The target is GTPases-Sulfate adenylate transferase subunit 1, from Methanosarcina.

Target sequence: MNRNKIGVSVLVLAAATKGVSINAAVTEENIKKLSADITKSRTDVEVDLGATVYAQITSYYCAPATAKMLTKYYNDESPHQTTIYEMMNGVAPNGVTYPNQLLYYCSSNGMNKPDSFSTDTVSFAGAMNEINNGGPFASGVSGHVRMCRGYKISGSNEYLRIGDPNPIYFCVPYWEAFGSENKRIYVRS

Starting minibinder sequence: MRRRRRRTFILSAVFPGAPPDSYIRITFDLSGLDLSDAEIRALAAFLAAEARRAFPRARFREELRD

Structure prediction before any mutation:
């Protein structure tokens, strides 16, 4: 049986269904009761990797600004957004396609993360797996890309922690309800 | 007869060496569970162990609130 991805839902499920590794004075009857009861209880989780948010320097720069945020996190330094845009083969005043964004992520002169890739698979479980492994990622919605640096589960509601380069947000991260993404870039050495 | 209490178990941590805004917070609402004090402590210990497996570099503080 494939193991579910690690996260708070997995923690609750492990407690409820495993019953196997409960340390302390817990009887077989208590394991059964615990399994049933904890699936009824509420578990809230917040995780935030704290990666720095940068504002895009112009209206079509969400991709280089997002890449700048991720470069700062993984490499502790990052180029100017204009340099990143050029490495992405950007043509003003246009945004940057995902294949062209990957030129920067993968290049040894760019971010130097050569196994980085884009994906249409935008599951919440995938986001939790990345964040739990210390991996912020690029989170794409229609017409825009932002950094995802965390997640939250509040009751039955799932959220991403978004560092959005749009200056309307003043570099203040926000909780976005999960469900609007259409693409991601995962960073891989 | 077991006493029924409002009970919240909170695990909180920062990532060592991570940016200053980083954090983890896990909040378990245990108030609706029909468990003894000893069973609640055992559940809290189990949940803390599972959290440490999921985030092996985190140093969690544990808090059980009434």
């Amino acid at each position: 049986m494939n193991r579910n991805k690690i996260g708070v839902s997995v923690l609750v499920l492990a407690a409820a269904t495993k019953g196997v590794s409960i340390n302390a004075a817990v009887t077989e009857e208590n394991i059964k009761k615990l399994s049933a009861d904890i699936t009824k209880s509420r578990t809230d989780v917040e995780v935030d990797l704290g990666a720095t948010v940068y504002a895009q320097i112009t209206s079509y720069y969400c991709a280089p600004a997002t890449a700048k945020m991720l470069t700062k996190y993984y490499n502790d330094e990052s180029p100017h957004q204009t340099t990143i845009y050029e490495m992405m083969n950007g043509v003003a005043p246009n945004g940057v396609t995902y294949p062209n964004q990957l030129l920067y992520y993968c290049s040894s002169n760019g971010m130097n993360k050569p196994d980085s890739f884009s994906t249409d698979t935008v599951s919440f479980a995938g986001a939790m797996n990345e964040i739990n492994n210390g991996g912020p990622f690029a989170s794409g919605v229609s017409g825009h890309v932002r950094m995802c640096r965390g997640y939250k589960i509040s009751g039955s509601n799932e959220y991403l922690r978004i560092g959005d380069p749009n200056p309307i947000y003043f570099c203040v991260p926000y909780w976005e309800a999960f469900g609007s993404e259409n693409k991601r870039i995962y960073v891989r050495s | 007869m077991r006493r029924r209490r409002r009970r919240t178990f909170i695990l909180s941590a920062v990532f060592p060496g991570a940016p200053p805004d980083s954090y983890i917070r896990i909040t378990f609402d245990l108030s609706g569970l029909d468990l003894s004090d000893a069973e609640i402590r055992a559940l809290a210990a189990f949940l803390a162990a599972e959290a440490r497996r999921a985030f092996p570099r985190a140093r969690f503080r544990e808090e059980l609130r009434d």

Every structure and binding effect described here is a computational prediction rather than a measurement.

## Mutant 1: T27V and F46I

Owing to T27V and F46I, the complex is predicted to strengthen. Binder position 27 keeps its hydrogen bond to target D44, a backbone interaction that needs no threonine hydroxyl. On the binder's helix, F46 lies against target S21 and I22, whereas the smaller I46 meets target A15. Better helix packing may outweigh the loss of binder R25's salt bridge to target E46. This mutant becomes the working design.

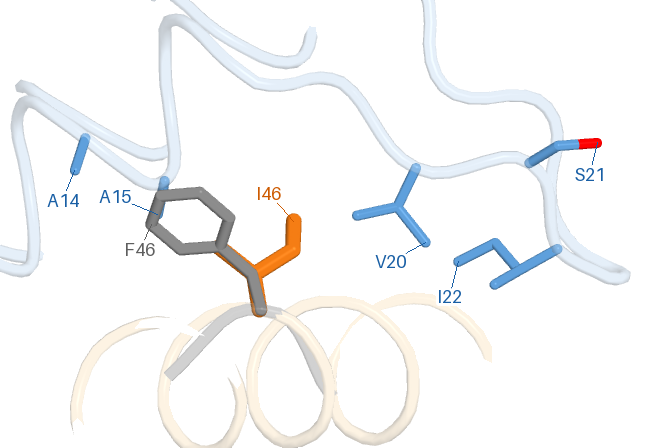
F46I near target A15, S21 and I22, with the old side chain gray, the new one orange and target residues blue. Each close-up shows one of several predicted models, with close polar atoms joined by dashes; the text counts only contacts that most of the models share.

## Mutant 2: F15Q and R57L

For F15Q with R57L, predicted affinity shows no real departure from the working design. Polar glutamine gives up the phenylalanine's contacts with target V47 and L49, and leucine loses the arginine's glancing contact with target N133 and G134. These loop contacts appear dispensable. Neither mutation is kept.

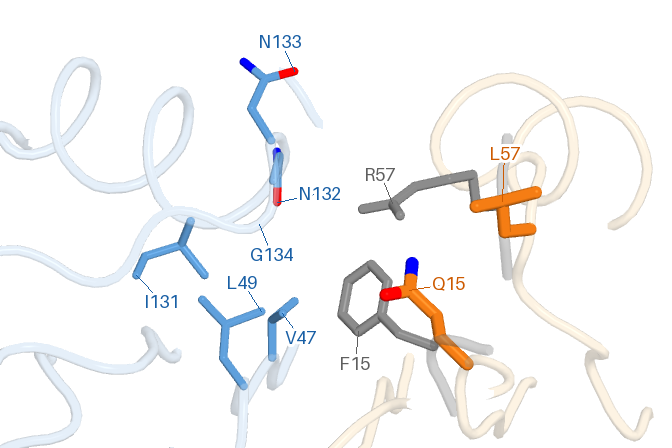
F15Q and R57L with target V47, L49, N133 and G134.

## Mutant 3: I26V and F55L

The binder with I26V and F55L is expected to bind less avidly than the working design. Binder V26 still meets target V45, but position 55 trades target V47 and N132 for target I6, and the binder shifts. Shrinking two hydrophobic side chains may leave the interface underfilled. Both mutations are dropped.

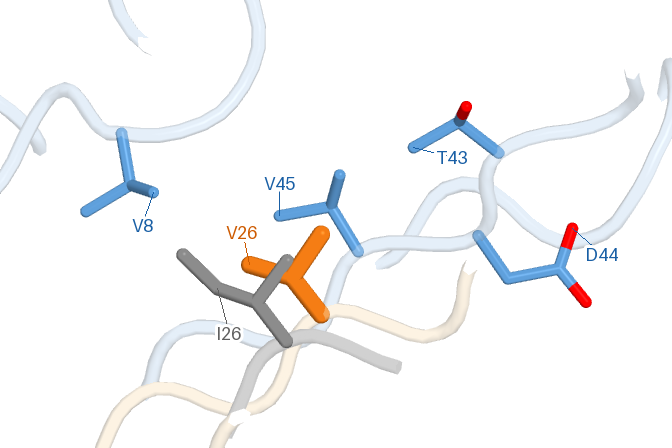
I26V beside target V8, T43 and V45.

## Mutant 4: P19L and Y23W

Given P19L and Y23W, the mutant is expected to roughly equal the working design in binding. Leucine stays against target G50 while exchanging target Y73 for A51. Tryptophan preserves the hydrogen bond to target E46 and the backbone pairing with target D48, suggesting that either aromatic residue can serve. The working design stands.

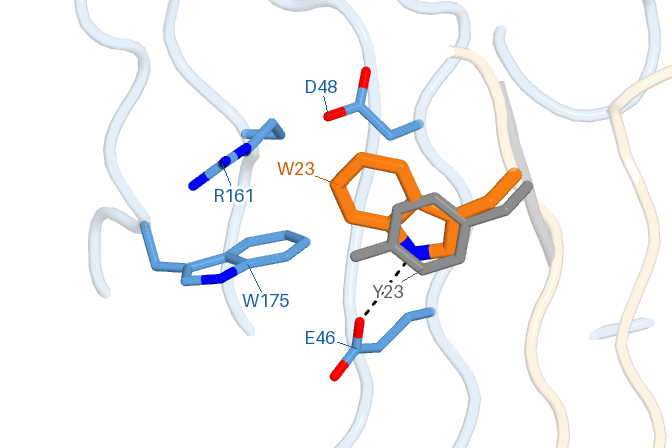
Y23W with target E46, D48, R161 and W175.

## Mutant 5: I26L and L35E

Introduced into the working design, I26L and L35E produce a large predicted loss in binding. Binder L26 retains contact with target V45. At binder position 35, hydrophobic contact with target L34 gives way to a salt bridge with target K33, but the new carboxylate also approaches target D37. Repulsion and lost packing may contribute as the binder shifts. The pair is discarded.

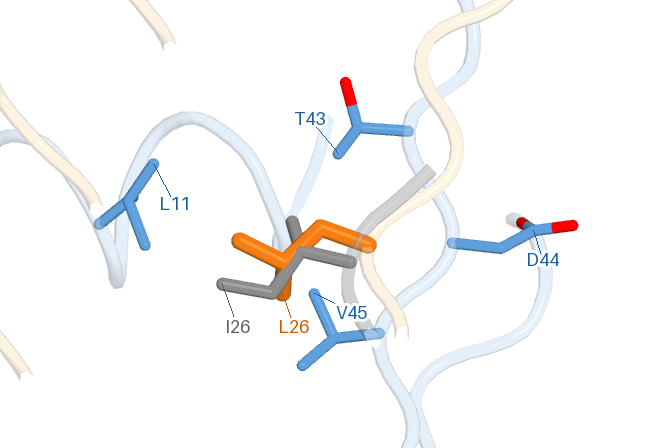
I26L beside target L11, T43 and V45.

## Mutant 6: P19F and A51L

Owing to P19F and A51L, the modelled complex weakens greatly. Binder F19 adds target A51 to the proline's partners, G50 and Y73, while binder L51 finds no lasting contact. The binder moves, and its F15 leaves target V47 and L49. The added bulk may disturb the overall fit, and neither mutation is retained.

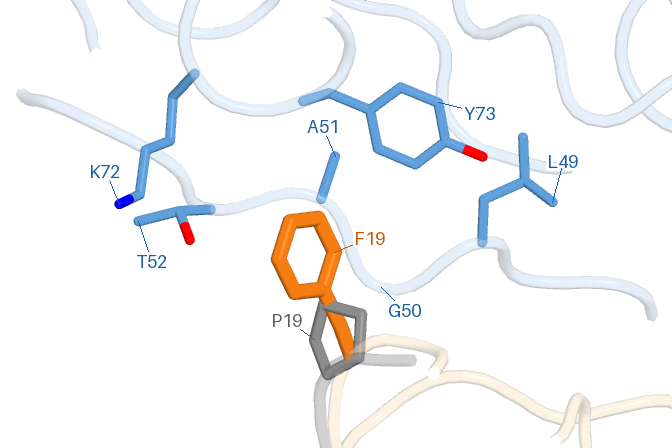
P19F with target G50, A51 and Y73.

## Mutant 7: R25S and D29P

For R25S with D29P, computed affinity stays about level with the working design. Serine keeps the backbone bond to target E46. Proline, lacking an amide hydrogen, loses the one to target R42. The binder settles differently, and new contacts with target I31, S35 and I38 may compensate. The working design is unchanged.

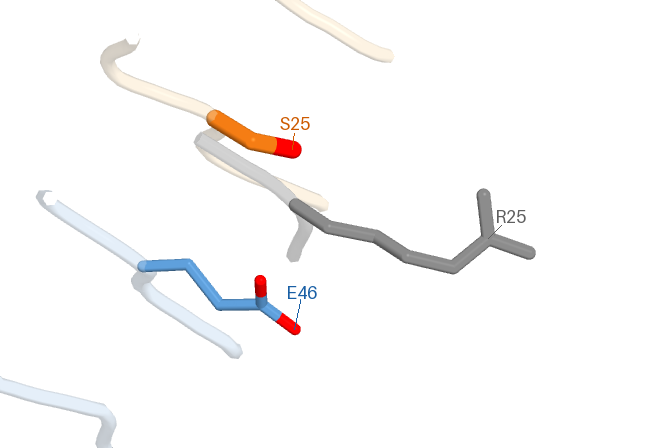
R25S opposite target E46.

## Mutant 8: F15V and D29Y

The binder with F15V and D29Y is predicted to bind more avidly than the working design. Valine keeps contact with target L49 but loses V47. Tyrosine preserves the backbone bond to target R42 and adds packing and a hydrogen bond with target D44. A neutral ring plausibly suits this acidic neighbour better than aspartate does. Both mutations are carried forward.

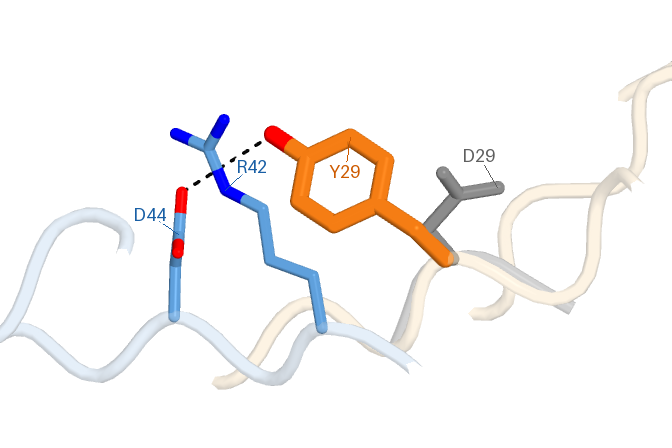
D29Y alongside target R42 and D44.

## Mutant 9: F28H and A42L

Given F28H and A42L, the mutant is expected to surpass the working design in binding. Histidine loses the phenylalanine's contact with target L11 but stays against target T43, now with a hydrogen bond. On the binder's helix, position 42 switches from target V26 to L34, pairing two leucines. Either change could help, and both join the working design.

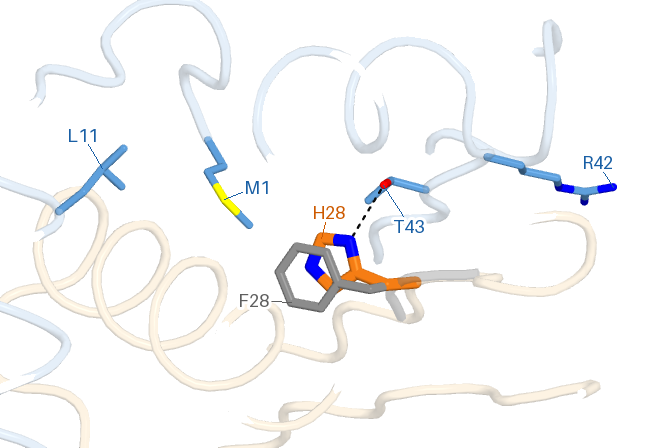
F28H near target L11 and T43.

## Mutant 10: R6I and A54V

Introduced into the working design, R6I and A54V produce a predicted gain in binding. Binder position 6 has no stable target contact before or after, and position 54 leaves target M1 to graze N132. These local contacts do not explain the gain. Elsewhere, however, target D37 gains packing from binder L30 and hydrogen bonds from binder S31. Both mutations are kept.

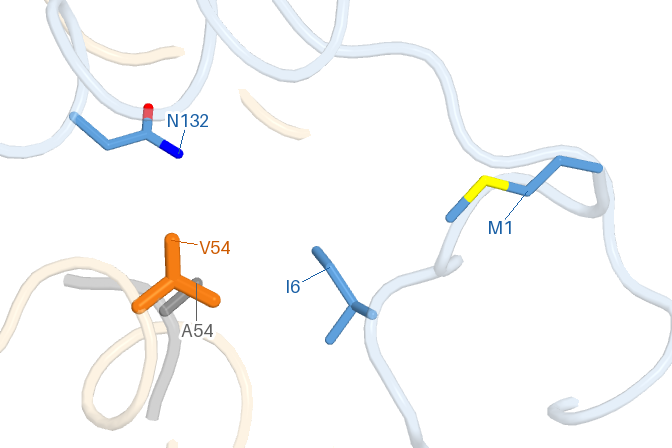
A54V with target M1, I6 and N132.

## Mutant 11: A18V and L47R

Owing to A18V and L47R, the complex is predicted to weaken sharply. No reliable arrangement emerges, so the new contacts are unknown. In the working design, binder A18 only brushes target L49 and Y73, while binder L47 rests on target I38. Placing a charge against that hydrophobic residue is a likely cause, though valine may contribute. Both are dropped.

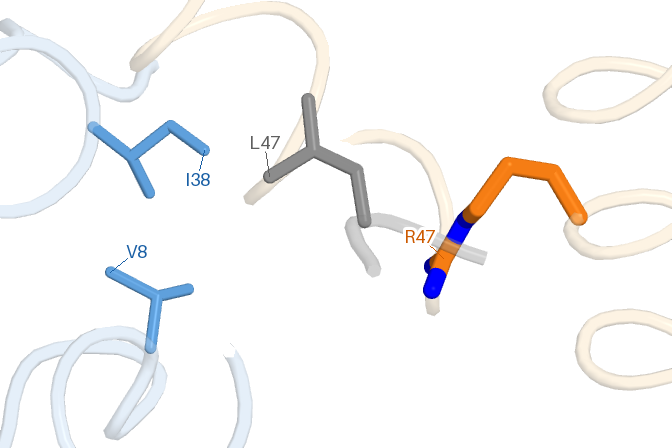
L47R near target V8 and I38, with the mutant overlaid on the earlier design's pose.

## Mutant 12: R3I and Y29Q

For R3I with Y29Q, predicted affinity declines from the working design. Binder position 3 remains without a steady partner. Glutamine keeps the backbone bond to target R42 but loses the ring's packing against R42 and D44. The binder also shifts, taking its L30 and S31 off target D37. Either loss could matter, and the pair is set aside.

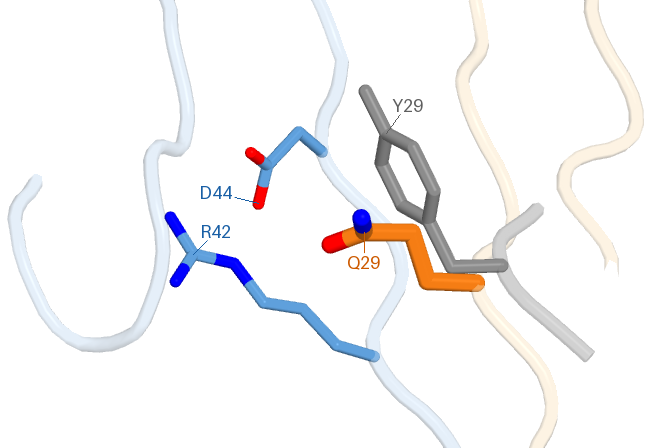
Y29Q alongside target R42 and D44.

## Mutant 13: P19S and Y29W

The binder with P19S and Y29W is expected to bind less avidly than the working design. Serine hydrogen-bonds to the backbone of target G50 but loses target Y73. Tryptophan hydrogen-bonds to target D44 but no longer packs against it. The new bonds apparently fail to repay the lost packing, and neither mutation is adopted.

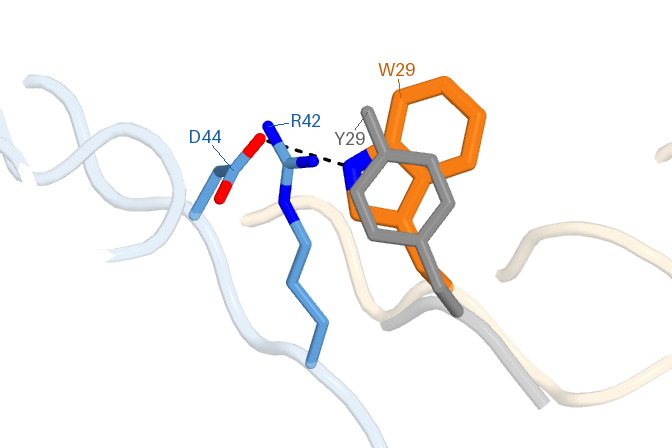
Y29W alongside target R42 and D44.

## Mutant 14: R3K and R25Y

Given R3K and R25Y, the mutant is expected to fall short of the working design in binding. The mutated sites offer no explanation: lysine makes no lasting contact, and tyrosine keeps the backbone bond to target E46. Binder L30 and S31 again lose target D37, suggesting an indirect effect. The working design stays.

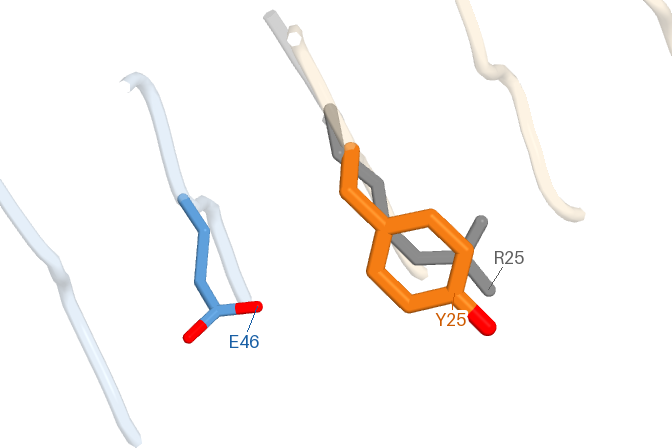
R25Y opposite target E46.

## Mutant 15: L42P and V54I

Introduced into the working design, L42P and V54I produce a steep loss in computed binding. Proline gives up the leucine's contacts with target V20 and L34 and probably distorts the binder's helix. Binder I54 reaches target L13 and T17 in a shifted complex, where binder L30 and S31 leave target D37. Both mutations are discarded.

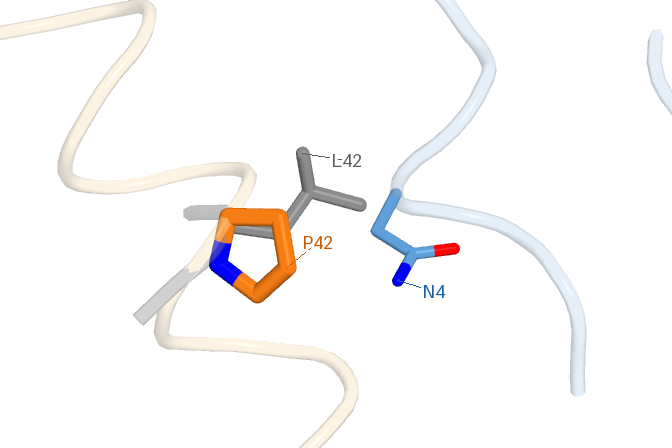
L42P near target N4, with the old binder overlaid on the new pose.

## Mutant 16: P19V and L30E

Owing to P19V and L30E, the complex is predicted to weaken severely, and the binder cannot be placed with confidence. Beforehand, binder P19 sits against target G50 and Y73, and binder L30 against target D37. Glutamate may repel that aspartate, although its effect cannot be separated from valine's. Neither is kept.

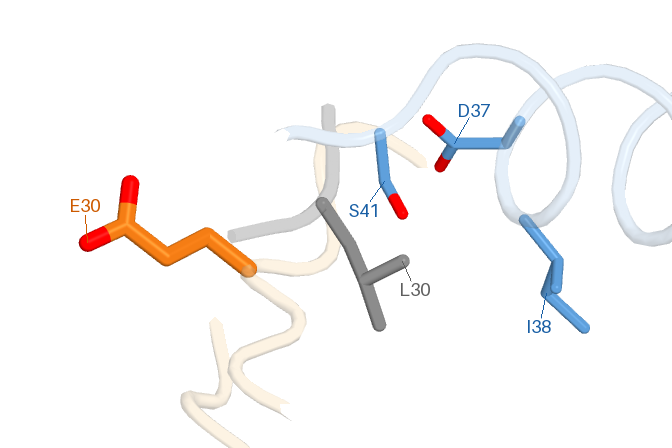
L30E near target D37, I38 and S41, with the mutant overlaid on the earlier design's pose.

## What the predictions favor

Mutant 10 is the best design overall, with a confidently modelled interface and far better predicted binding than the start. It carries R6I, F15V, T27V, F28H, D29Y, A42L, F46I and A54V.

Final sequence: MRRRRIRTFILSAVVPGAPPDSYIRIVHYLSGLDLSDAEIRLLAAILAAEARRVFPRARFREELRD

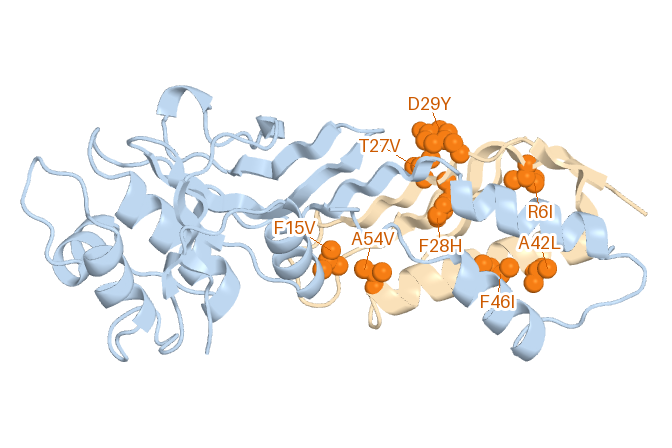
The final complex, with the target pale blue, the binder pale orange and side chains that differ from the start as orange spheres.

Because the mutations come in pairs, preferences at single positions are inferences. The predictions favor a binder strand whose Y23, R25, V27 and Y29 pair through the backbone with target D48, E46, D44 and R42. Along this binder strand, they accept tyrosine or tryptophan at 23 and favor isoleucine at 26, a hydrogen-bonding histidine at 28, and tyrosine over glutamine or tryptophan at 29.

They also favor aliphatic side chains at binder helix positions 42, 43, 46 and 47, covering target L34 and I38. In the binder's loops, L30 and the hydrogen-bonding S31 hold target D37, P19 fits target G50 and Y73, and the aromatic F55 spans target V47 and N132.

The changes to avoid in the binder, by these predictions, are acidic residues at 30 or 35 near target D37, arginine at 47 facing target I38, proline at helix position 42, and shrinking 26 and 55 or enlarging 19 and 51 together.